User: The target is a DUF6283 family protein from the Rhizobium/Agrobacterium group, and the binder is a 65-residue minibinder.
Target: MAKKVVTVRETKVCSEEYGVTTVETSGAGAHAHRRKPCRECPWRMDVPTGVFPADAFRESAPTAYDGAMKTFGCHMNKTTSVATCAGFLLRHSDNNIGIRLSLTGERIDLDTVDAGGVPVYPSYREMAIANGVPADDPVLRQVRANTDVWDHAARKWVPCDEEGDDGYGRNRRSARISANGA
Starting binder: MILTAVYIYPPDYEPGEFEVIEEGGKPVLRFTLDDDDDDKFSRALRAAINFAKNLDPEAVRRYLQ

Predicted starting complex, target first:
């Protein structure tokens, strides 16, 4: 069995206590992902904001750009695993090239991913703003607005809408799409 | 796979098992897990972060010998 190899590609200092690391993984578990938002996940609307510095969200914004190769990894005070965050998968998987490639090899299974009954920010933009990134910050201008959500029954991405409760506890931000581009 | 994650810097230096390799003329940190040892992974990652935080070229040179 191939071993897991982790290569640290970039480290950015955001504060005395926090930084942002970009890693490349290969071998066993290289495509690991969470199935539900973890207890302290910043994607959850029911956890405290401002725990991570705003600069961490600025540096991570490119994961949510249209066609990004990087994914947003599970944050972690306490976790040691290198894994893609479930909140990110729920909101930004439909146009992330790294995720789309992992789906082709069945190494990520979106059918196993859901919010677990917790409210999740409607997009990276809203999460970042809640954590101190100014709404007009240039890094957020390229954040792709959510257009689709994974529908477990249909096993495909479907347009977001406000017609039904999707299990988040609050209505999601609506984005209307005339044509599917998944 | 390429991931970007937020992490907590350790409050003090924590020794860890990693190697420094050269890619494109610059040092990068790499570590390999033989099993699912979360402690070994955590120590290696924190050591790599601590190393990058300090930005010490002489430490990098020692690791490359």
């Amino acid at each position: 069995m191939a071993k897991k190899v982790v290569t640290v590609r970039e480290t950015k200092v955001c504060s005395e206590e926090y930084g942002v690391t970009t890693v490349e993984t290969s071998g066993a578990g290289a495509h690991a992902h969470r199935r539900k938002p973890c207890r302290e996940c910043p994607w959850r609307m029911d956890v405290p904001t401002g725990v991570f510095p705003a600069d961490a969200f600025r540096e991570s914004a490119p994961t949510a750009y249209d066609g990004a190769m990087k994914t947003f990894g599970c944050h972690m005070n306490k976790t040691t695993s290198v894994a893609t965050c479930a909140g990110f998968l729920l909101r930004h998987s439909d146009n992330n090239i790294g995720i789309r490639l992992s789906l082709t090899g069945e190494r990520i299974d979106l059918d196993t991913v859901d919010a677990g009954g917790v409210p999740v920010y409607p997009s990276y933009r809203e999460m970042a703003i809640a954590n101190g990134v100014p709404a007009d910050d240039p890094v957020l201008r390229q954040v792709r607005a959510n257009t689709d959500v994974w529908d477990h029954a249909a096993r495909k991405w479907v347009p977001c809408d406000e017609e039904g409760d999707d299990g988040y506890g609050r209505n999601r931000r609506s984005a209307r799409i005339s044509a599917n581009g998944a | 796979m390429i991931l970007t994650a937020v992490y907590i810097y350790p409050p003090d230096y924590e020794p860890g098992e990693f190697e420094v390799i050269e890619e494109g003329g610059k040092p990068v940190l790499r570590f390999t897990l033989d099993d699912d040892d979360d402690d070994k992974f955590s120590r290696a990652l924190r050591a790599a972060i601590n190393f990058a935080k300090n930005l010490d070229p002489e430490a990098v040179r020692r690791y490359l010998q």
Every structure and outcome we discuss is computed, not measured. The first variant is Asp35Glu, in a binder loop. The starting design has no reliable predicted pose, so Asp35's contacts can't be read. Does Asp35Glu compromise predicted recognition of the target?

Reply: No, predicted recognition improves, and Glu35 is carried forward. Glu35 itself makes no lasting contact with the target, so the contacts don't explain the gain. The mutation keeps the negative charge and adds length.

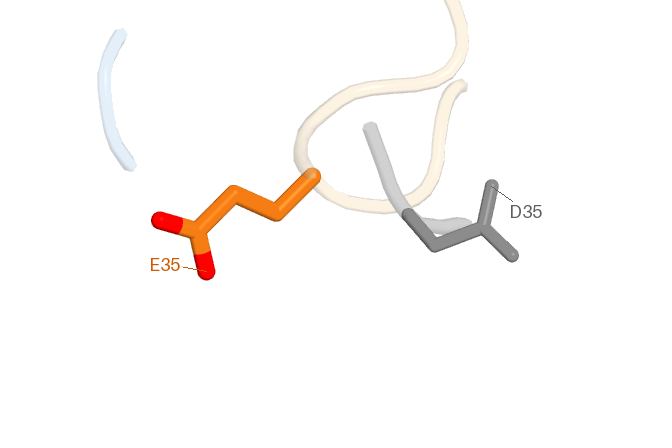
Close-up of Asp35Glu, with the old side chain gray, the new one orange and the old binder laid onto the new pose; target residues would be blue, but none is close enough to be drawn. In every panel, a dashed line is a polar contact in that particular model; the description keeps to bonds found in a majority of the models.

User: Next is Leu33Ile, on the third binder strand. Leu33 pairs backbone to backbone with target Lys4 and packs against Lys4 and Val6. Can it be regarded as beneficial for predicted engagement of the target?

Reply: No, it is predicted to be inconsequential, so the running best keeps Leu33. Ile33 holds the Lys4 pairing but loses the packing on Val6. The two side chains are similarly sized and equally greasy, which probably explains the flat result.

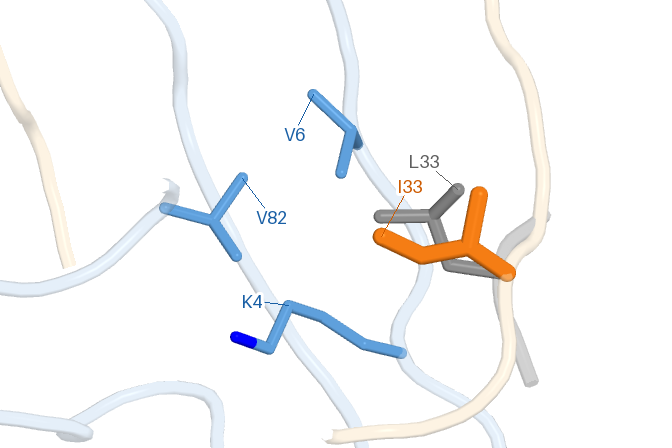
Close-up of Leu33Ile with target residues Lys4, Val6 and Val82.

User: Now Met1Asn/Leu3His/Leu33Ile. Met1, in the N-terminal loop, bonds through its backbone to target Thr25 and packs on His31. Leu3, on the first strand, pairs with Val23 and packs on Gly73, Val82 and Ala83. Tell me whether the variant gains or loses predicted affinity.

Reply: It gains affinity in the prediction, and all three mutations are carried forward. His3 now pairs with Thr25, packs on Ala30, His31 and Thr71, and hydrogen-bonds to Thr71 and Thr84. Asn1 makes only light contacts. Since Leu33Ile alone was flat, the gain more likely comes from the other two, perhaps because a polar His3 suits these threonines.

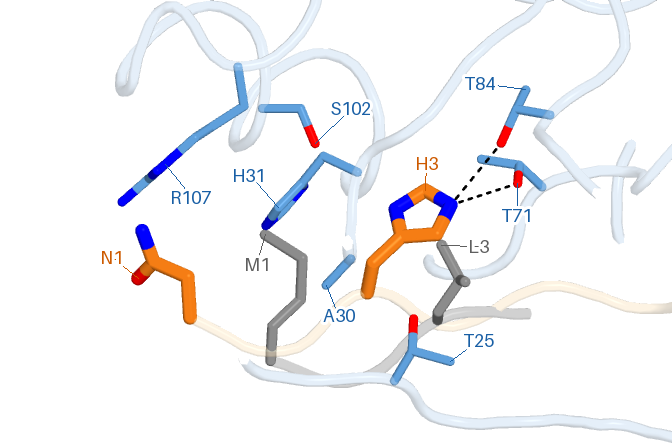
Close-up of Leu3His and Met1Asn, the old binder laid onto the new pose, with target residues Thr25, Ala30, His31, Thr71, Thr84, Ser102 and Arg107.

User: Asp36Glu/Ser42Ala follows. Asp36, in a loop, packs on target Met1; Ser42, on the first helix, only grazes Val82. What verdict would you give it for predicted binding?

Reply: Unfavourable; predicted binding goes down, and the running best stands. Glu36 loses the Met1 contact, while Ala42 packs on Asn77. The lost contact may matter, but the two mutations aren't separated here.

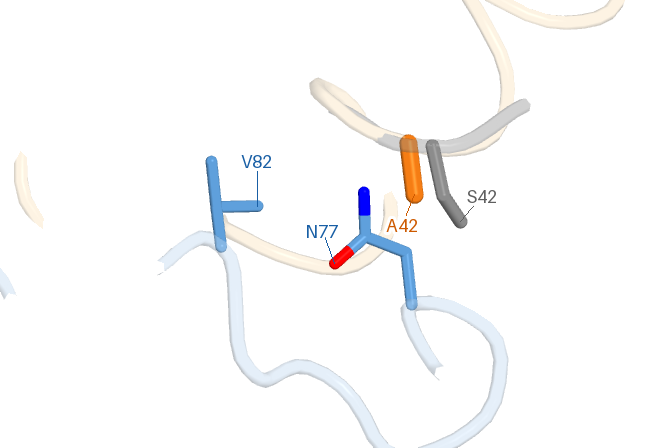
Close-up of Ser42Ala with target residues Asn77 and Val82.

User: Phe41Ile is a single mutation on the first helix, where Phe41 packs on target Val6 and Val82. Does it compromise predicted recognition?

Reply: Yes, severely: the prediction no longer gives a reliable pose, so Phe41 stays. No new contacts can be read. The likely reason is size, as Ile is greasy too but lacks the broad aromatic ring that covers those valines.

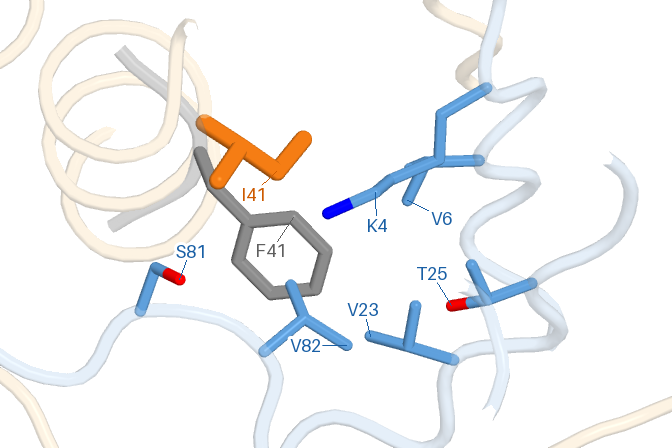
Close-up of Phe41Ile with target residues Lys4, Val6, Val23, Thr25, Ser81 and Val82.

User: Asn1Met/Arg62Glu puts Met back at position 1, where Asn1 lightly touches Thr25, Ser26, His31 and Arg107 of the target. Arg62, on the second helix, touches nothing there. Can this be regarded as beneficial for predicted engagement?

Reply: No, it is predicted to be detrimental, and Asn1 and Arg62 stay. Met1 actually gains a backbone pairing with Gly27 and packs on Arg107, and Glu62 still touches nothing. Elsewhere, binder Leu29, Asp38 and Ile49 each lose a contact. The local changes don't explain the drop, and neither mutation can be singled out.

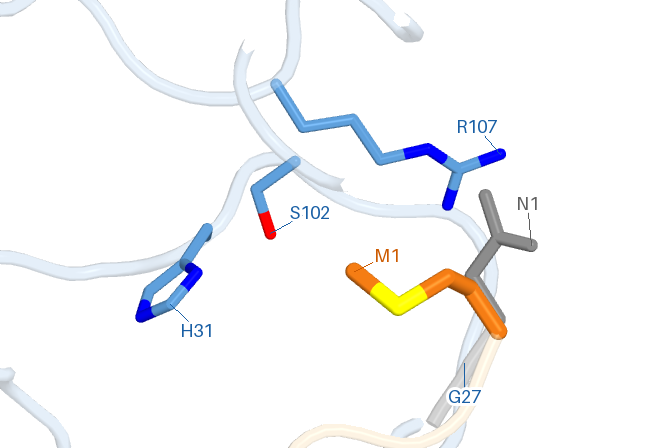
Close-up of Asn1Met with target residues Gly27, His31, Ser102 and Arg107.

User: Tyr9Ile/Ile49Val comes next. Tyr9, on the first strand, pairs through its backbone with target Gly19; Ile49, on the first helix, packs on Thr11 and Gly19. Tell me whether the variant gains or loses predicted affinity.

Reply: It gains affinity by a large margin in the prediction, and both mutations are carried forward. Ile9 keeps the Gly19 pairing, and Val49 still packs on Gly19 but not Thr11. Nearby, binder Tyr7 gains a backbone bond to Thr21 and Phe41 now packs on Val23. Perhaps the smaller side chains let their neighbours settle closer; the pair can't be split.

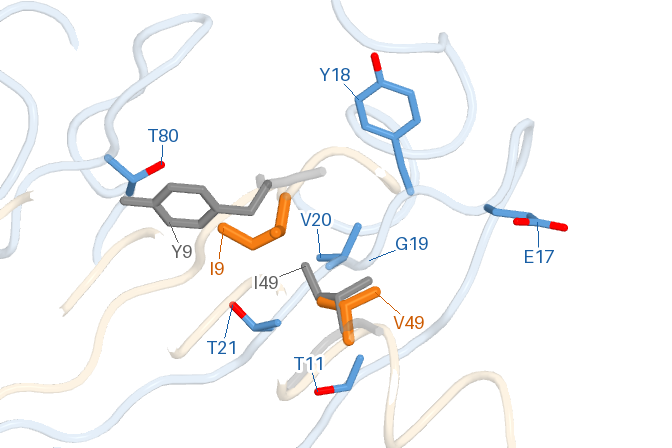
Close-up of Ile49Val and Tyr9Ile with target residues Thr11, Glu17, Tyr18, Gly19, Val20, Thr21 and Thr80.

User: Consider Val6Asn/Ala48Tyr. Val6, mid-strand, packs on target Ser60, Thr63 and Lys70 and pairs with Thr71 and Gly73. Ala48, on the first helix, brushes Val8. What is your verdict for predicted binding?

Reply: Unfavourable; predicted binding falls a long way, and the running best is unchanged. Yet contacts increase: Asn6 hydrogen-bonds to Thr22, Ser60 and Lys70, and Tyr48 spreads over Val8 to Thr11. One possible cause is the cost of burying a polar Asn where a greasy Val sat, though Tyr48 may share the blame.

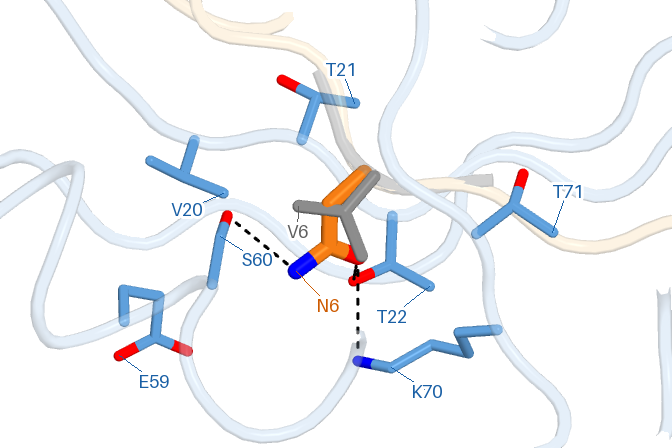
Close-up of Val6Asn with target residues Val20, Thr21, Thr22, Glu59, Ser60, Lys70 and Thr71.

User: Asp39Glu stands alone, at the start of the first helix, where Asp39 barely reaches target Thr79. Does it compromise predicted recognition?

Reply: Yes, predicted recognition is compromised, so Asp39 stays. Glu39 touches Thr79 just as lightly, and binder Lys53 even gains packing on Glu16. The charge is the same, and the contacts don't account for the loss.

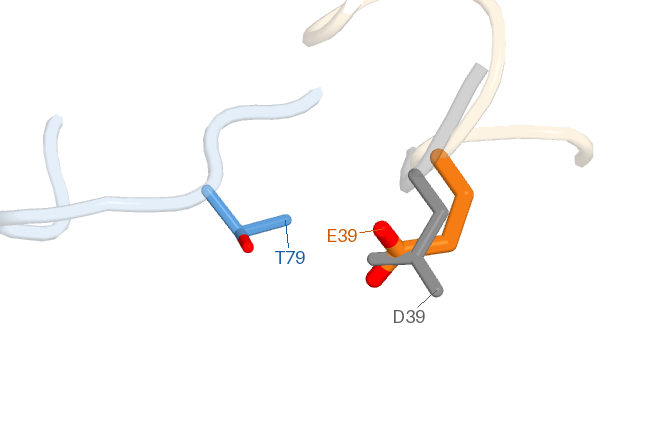
Close-up of Asp39Glu with target residue Thr79.

User: In Thr4Tyr/Glu35Phe, Thr4 on the first strand packs on target Lys70 and pairs with Thr71. Glu35 pairs with Ala2, bonds through its backbone to Lys4 and packs on Ala28. Is this beneficial for predicted engagement?

Reply: No, it is predicted to be strongly detrimental, and neither mutation is kept. Tyr4 adds a hydrogen bond and packing at Glu24, and Phe35 adds packing on Ala2. However, binder His3, Tyr7 and Phe41 each lose a contact, so two bulky rings may be disturbing their neighbours. Which one matters more is unresolved.

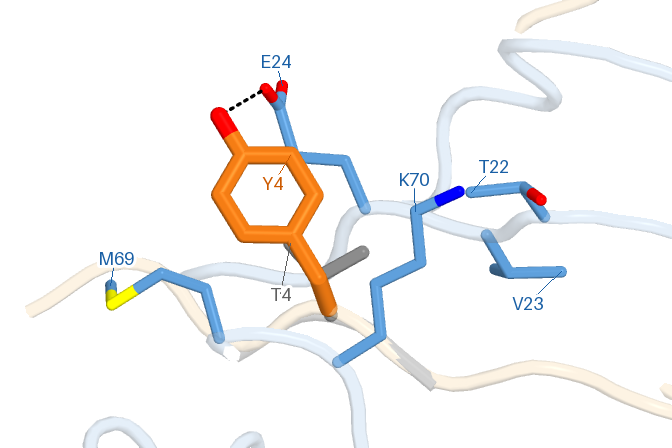
Close-up of Thr4Tyr with target residues Thr22, Val23, Glu24, Met69 and Lys70.

User: Tyr7Leu/Phe31Tyr/Phe41Tyr changes three aromatics. Tyr7 pairs with target Thr21, packs on Val23, Gly73 and Thr80, and its side chain bonds to the backbone of Ser81. Phe31, on the third strand, pairs with and packs on Val6. Phe41 now covers Val6, Val23, Thr80, Ser81 and Val82. Does the variant gain or lose predicted affinity?

Reply: It loses affinity heavily in the prediction, with no dependable pose left to read, so all three aromatics stay. Leu7 cannot make Tyr7's side-chain hydrogen bond, and the new tyrosines bring polar hydroxyls to greasy contacts. Any of these could contribute.

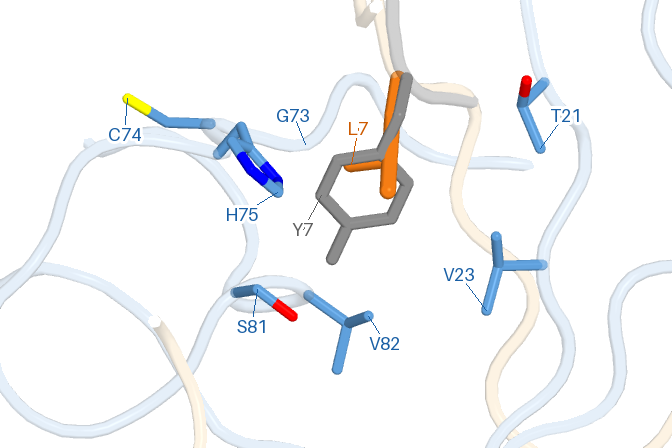
Close-up of Tyr7Leu with target residues Thr21, Val23, Gly73, Cys74, His75, Ser81 and Val82.

User: Tyr7Phe/Asp39Phe keeps a ring at position 7. Tyr7's contacts are as just described, and Asp39 still only grazes Thr79. What verdict does the prediction support for binding?

Reply: Unfavourable; predicted binding goes down, and the running best holds. Phe7 keeps the strand pairing and packing but loses the side-chain bond to Ser81's backbone, a plausible cost. Phe39 touches Thr79 no more than before. Because Asp39Glu alone was also worse, position 39 may contribute too.

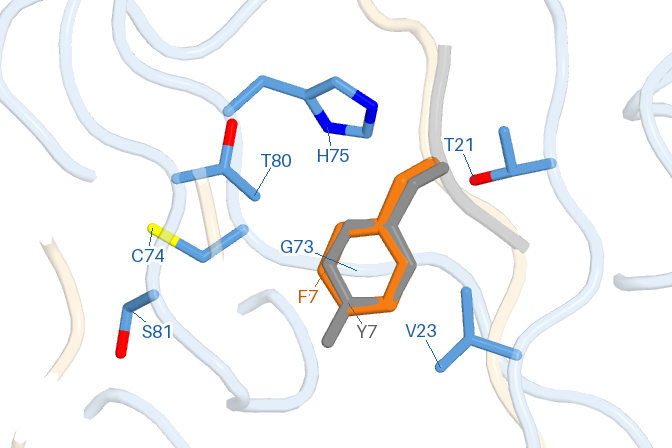
Close-up of Tyr7Phe with target residues Thr21, Val23, Gly73, Cys74, His75, Thr80 and Ser81.

User: Ala5Gly/Pro15Asp/Ser42Ala is next. Ala5, on the first strand, pairs with target Val23; Pro15, in a loop, touches nothing; Ser42 now packs on Thr79 and bonds to Thr80's backbone. Does it compromise predicted recognition?

Reply: No, predicted recognition is unaffected, and the running best stays as it was. Gly5 keeps the Val23 pairing, Asp15 touches nothing, and Ala42 loses both of Ser42's contacts. So those contacts may be worth little, unless another mutation offsets their loss.

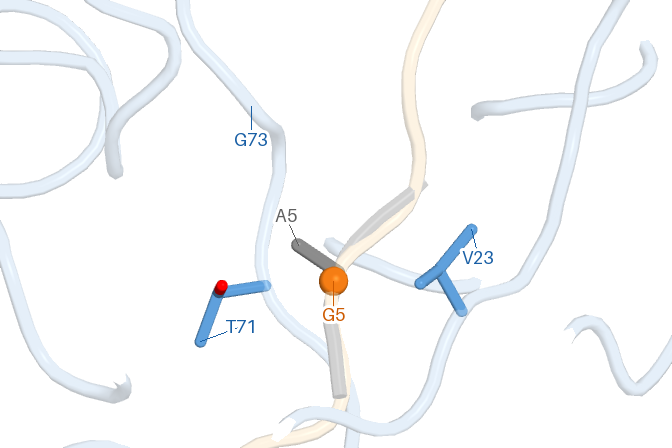
Close-up of Ala5Gly with target residues Val23, Thr71 and Gly73.

User: Tyr7Phe/Phe31Tyr/Phe41Tyr revisits the three aromatics, whose contacts in the running best are unchanged. Can it be regarded as beneficial for predicted engagement?

Reply: No, it is predicted to be strongly detrimental, and none of it is kept. Phe7 loses its side-chain bond to Ser81, Tyr31 pairs with Val6 but no longer packs on it, and Tyr41 keeps only Val6 and Val82. Added hydroxyls probably suit this greasy patch poorly, though the three effects are mixed.

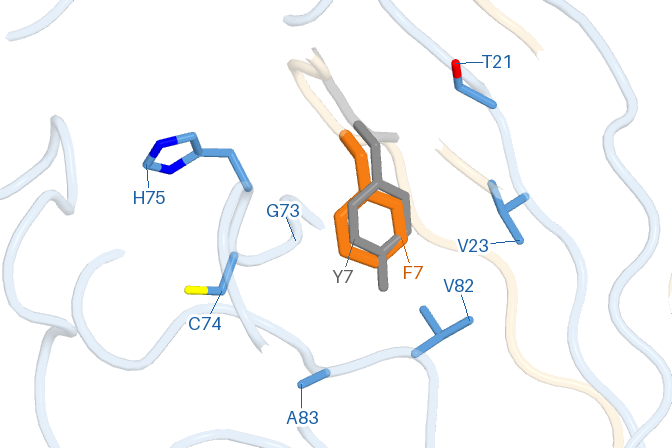
Close-up of Tyr7Phe with target residues Thr21, Val23, Gly73, Cys74, His75, Val82 and Ala83.

User: Ile2His/Ala5Gly brings Gly5 back with a new partner. Ile2, near the N-terminus, packs on target Glu24, and Ala5 pairs with Val23. Does this variant gain or lose predicted affinity?

Reply: It gains affinity in the prediction, and both mutations are carried forward. The contacts look the same: His2 packs on Glu24 and Gly5 pairs with Val23. A polar His may sit more comfortably than Ile beside an acidic residue, but the two mutations aren't separated.

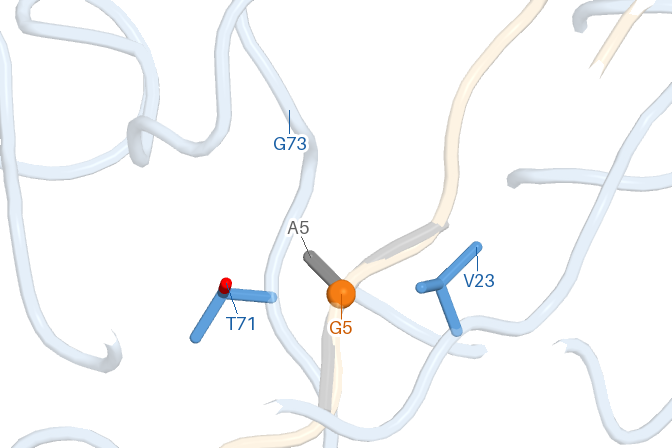
Close-up of Ala5Gly with target residues Val23, Thr71 and Gly73.

User: Val28Leu/Ser42Ala pairs a third-strand mutation with a helix one. Val28 just touches target Thr7 and Val8; Ser42 packs on Thr79 and bonds to Thr80's backbone. Your verdict for predicted binding?

Reply: Unfavourable; predicted binding drops sharply, the pose is no longer reliable, and the running best stands. Ser42Ala was also part of a flat variant, so suspicion leans towards the bulkier Leu28, but nothing here isolates it.

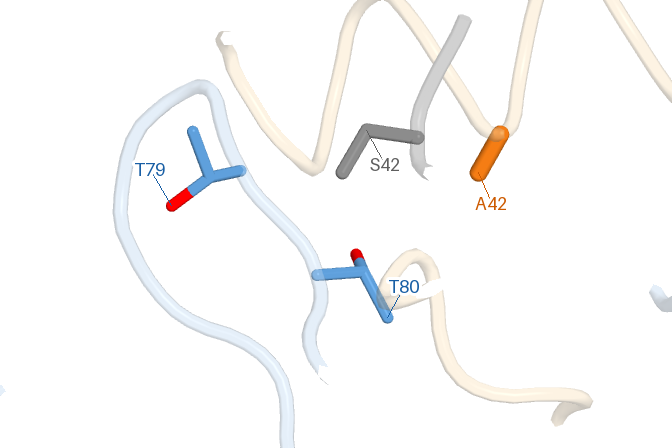
Close-up of Ser42Ala, the variant laid onto the earlier design's pose, with target residues Thr79 and Thr80.

User: His2Ser/Val6His changes two first-strand neighbours. His2 packs on target Glu24; Val6 packs on Ser60, Thr63 and Lys70 and pairs with Thr71 and Gly73. Does it compromise predicted recognition?

Reply: Yes, badly, according to the prediction, so His2 and Val6 stay. Ser2 gains a hydrogen bond to Glu24, and His6 gains bonds to Thr22 and Ser60 but leaves Lys70. As with Asn6, extra polar contacts at position 6 accompany a large loss, which suggests that a greasy side chain belongs there.

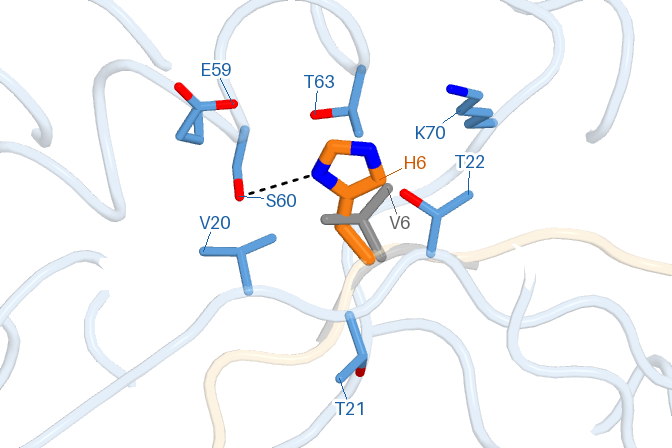
Close-up of Val6His with target residues Val20, Thr21, Thr22, Glu59, Ser60, Thr63 and Lys70.

User: Which design is the overall best?

Reply: The Ile2His/Ala5Gly variant, which also carries Met1Asn, Leu3His, Tyr9Ile, Leu33Ile, Asp35Glu and Ile49Val. It is predicted to be far better than the start, with a confident interface. Whether it really binds is unknown.
Final binder: NHHTGVYIIPPDYEPGEFEVIEEGGKPVLRFTIDEDDDDKFSRALRAAVNFAKNLDPEAVRRYLQ

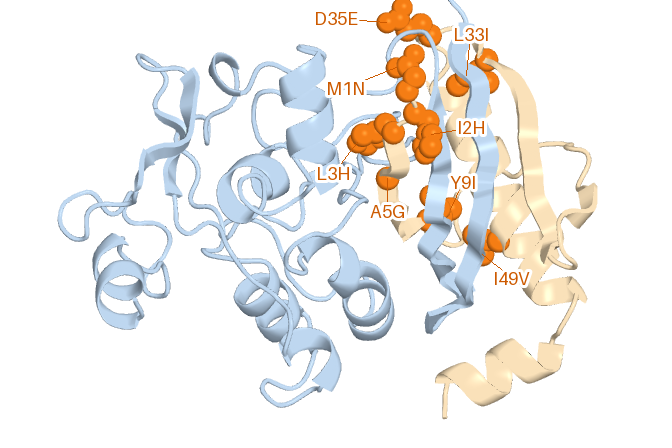
The whole final complex, target pale blue and binder pale orange, with the side chains that differ from the start as orange spheres.

User: So what does this target want from a binder?

Reply: The predictions favor two binder strands that pair with the target's exposed strands, and a helix packed alongside. On the first strand, position 6 favors a small greasy Val; Asn and His both accompany large losses, though never alone. Position 7 favors Tyr, which combines a ring with a hydrogen bond, and position 3 appears to suit His among the threonines. Position 9 tolerates Ile, whose backbone pairing matters more visibly than its side chain.

The clearest lesson is Phe41: shrinking it to Ile alone ruins the predicted pose, and Tyr there does badly in company. Phe31 likewise seems best left greasy. Position 33 accepts Leu or Ile, and position 49 accepts a compact Val.

Charge helps at the edges, where Glu23 meets target Arg9, Asp34 meets Lys3 and Lys53 meets Glu17. Keep Asp39, even though its contacts don't show why, and prefer Glu at 35. Avoid polar groups in the greasy centre and bulky additions at the strand edges, and don't assume that more contacts mean better predicted binding.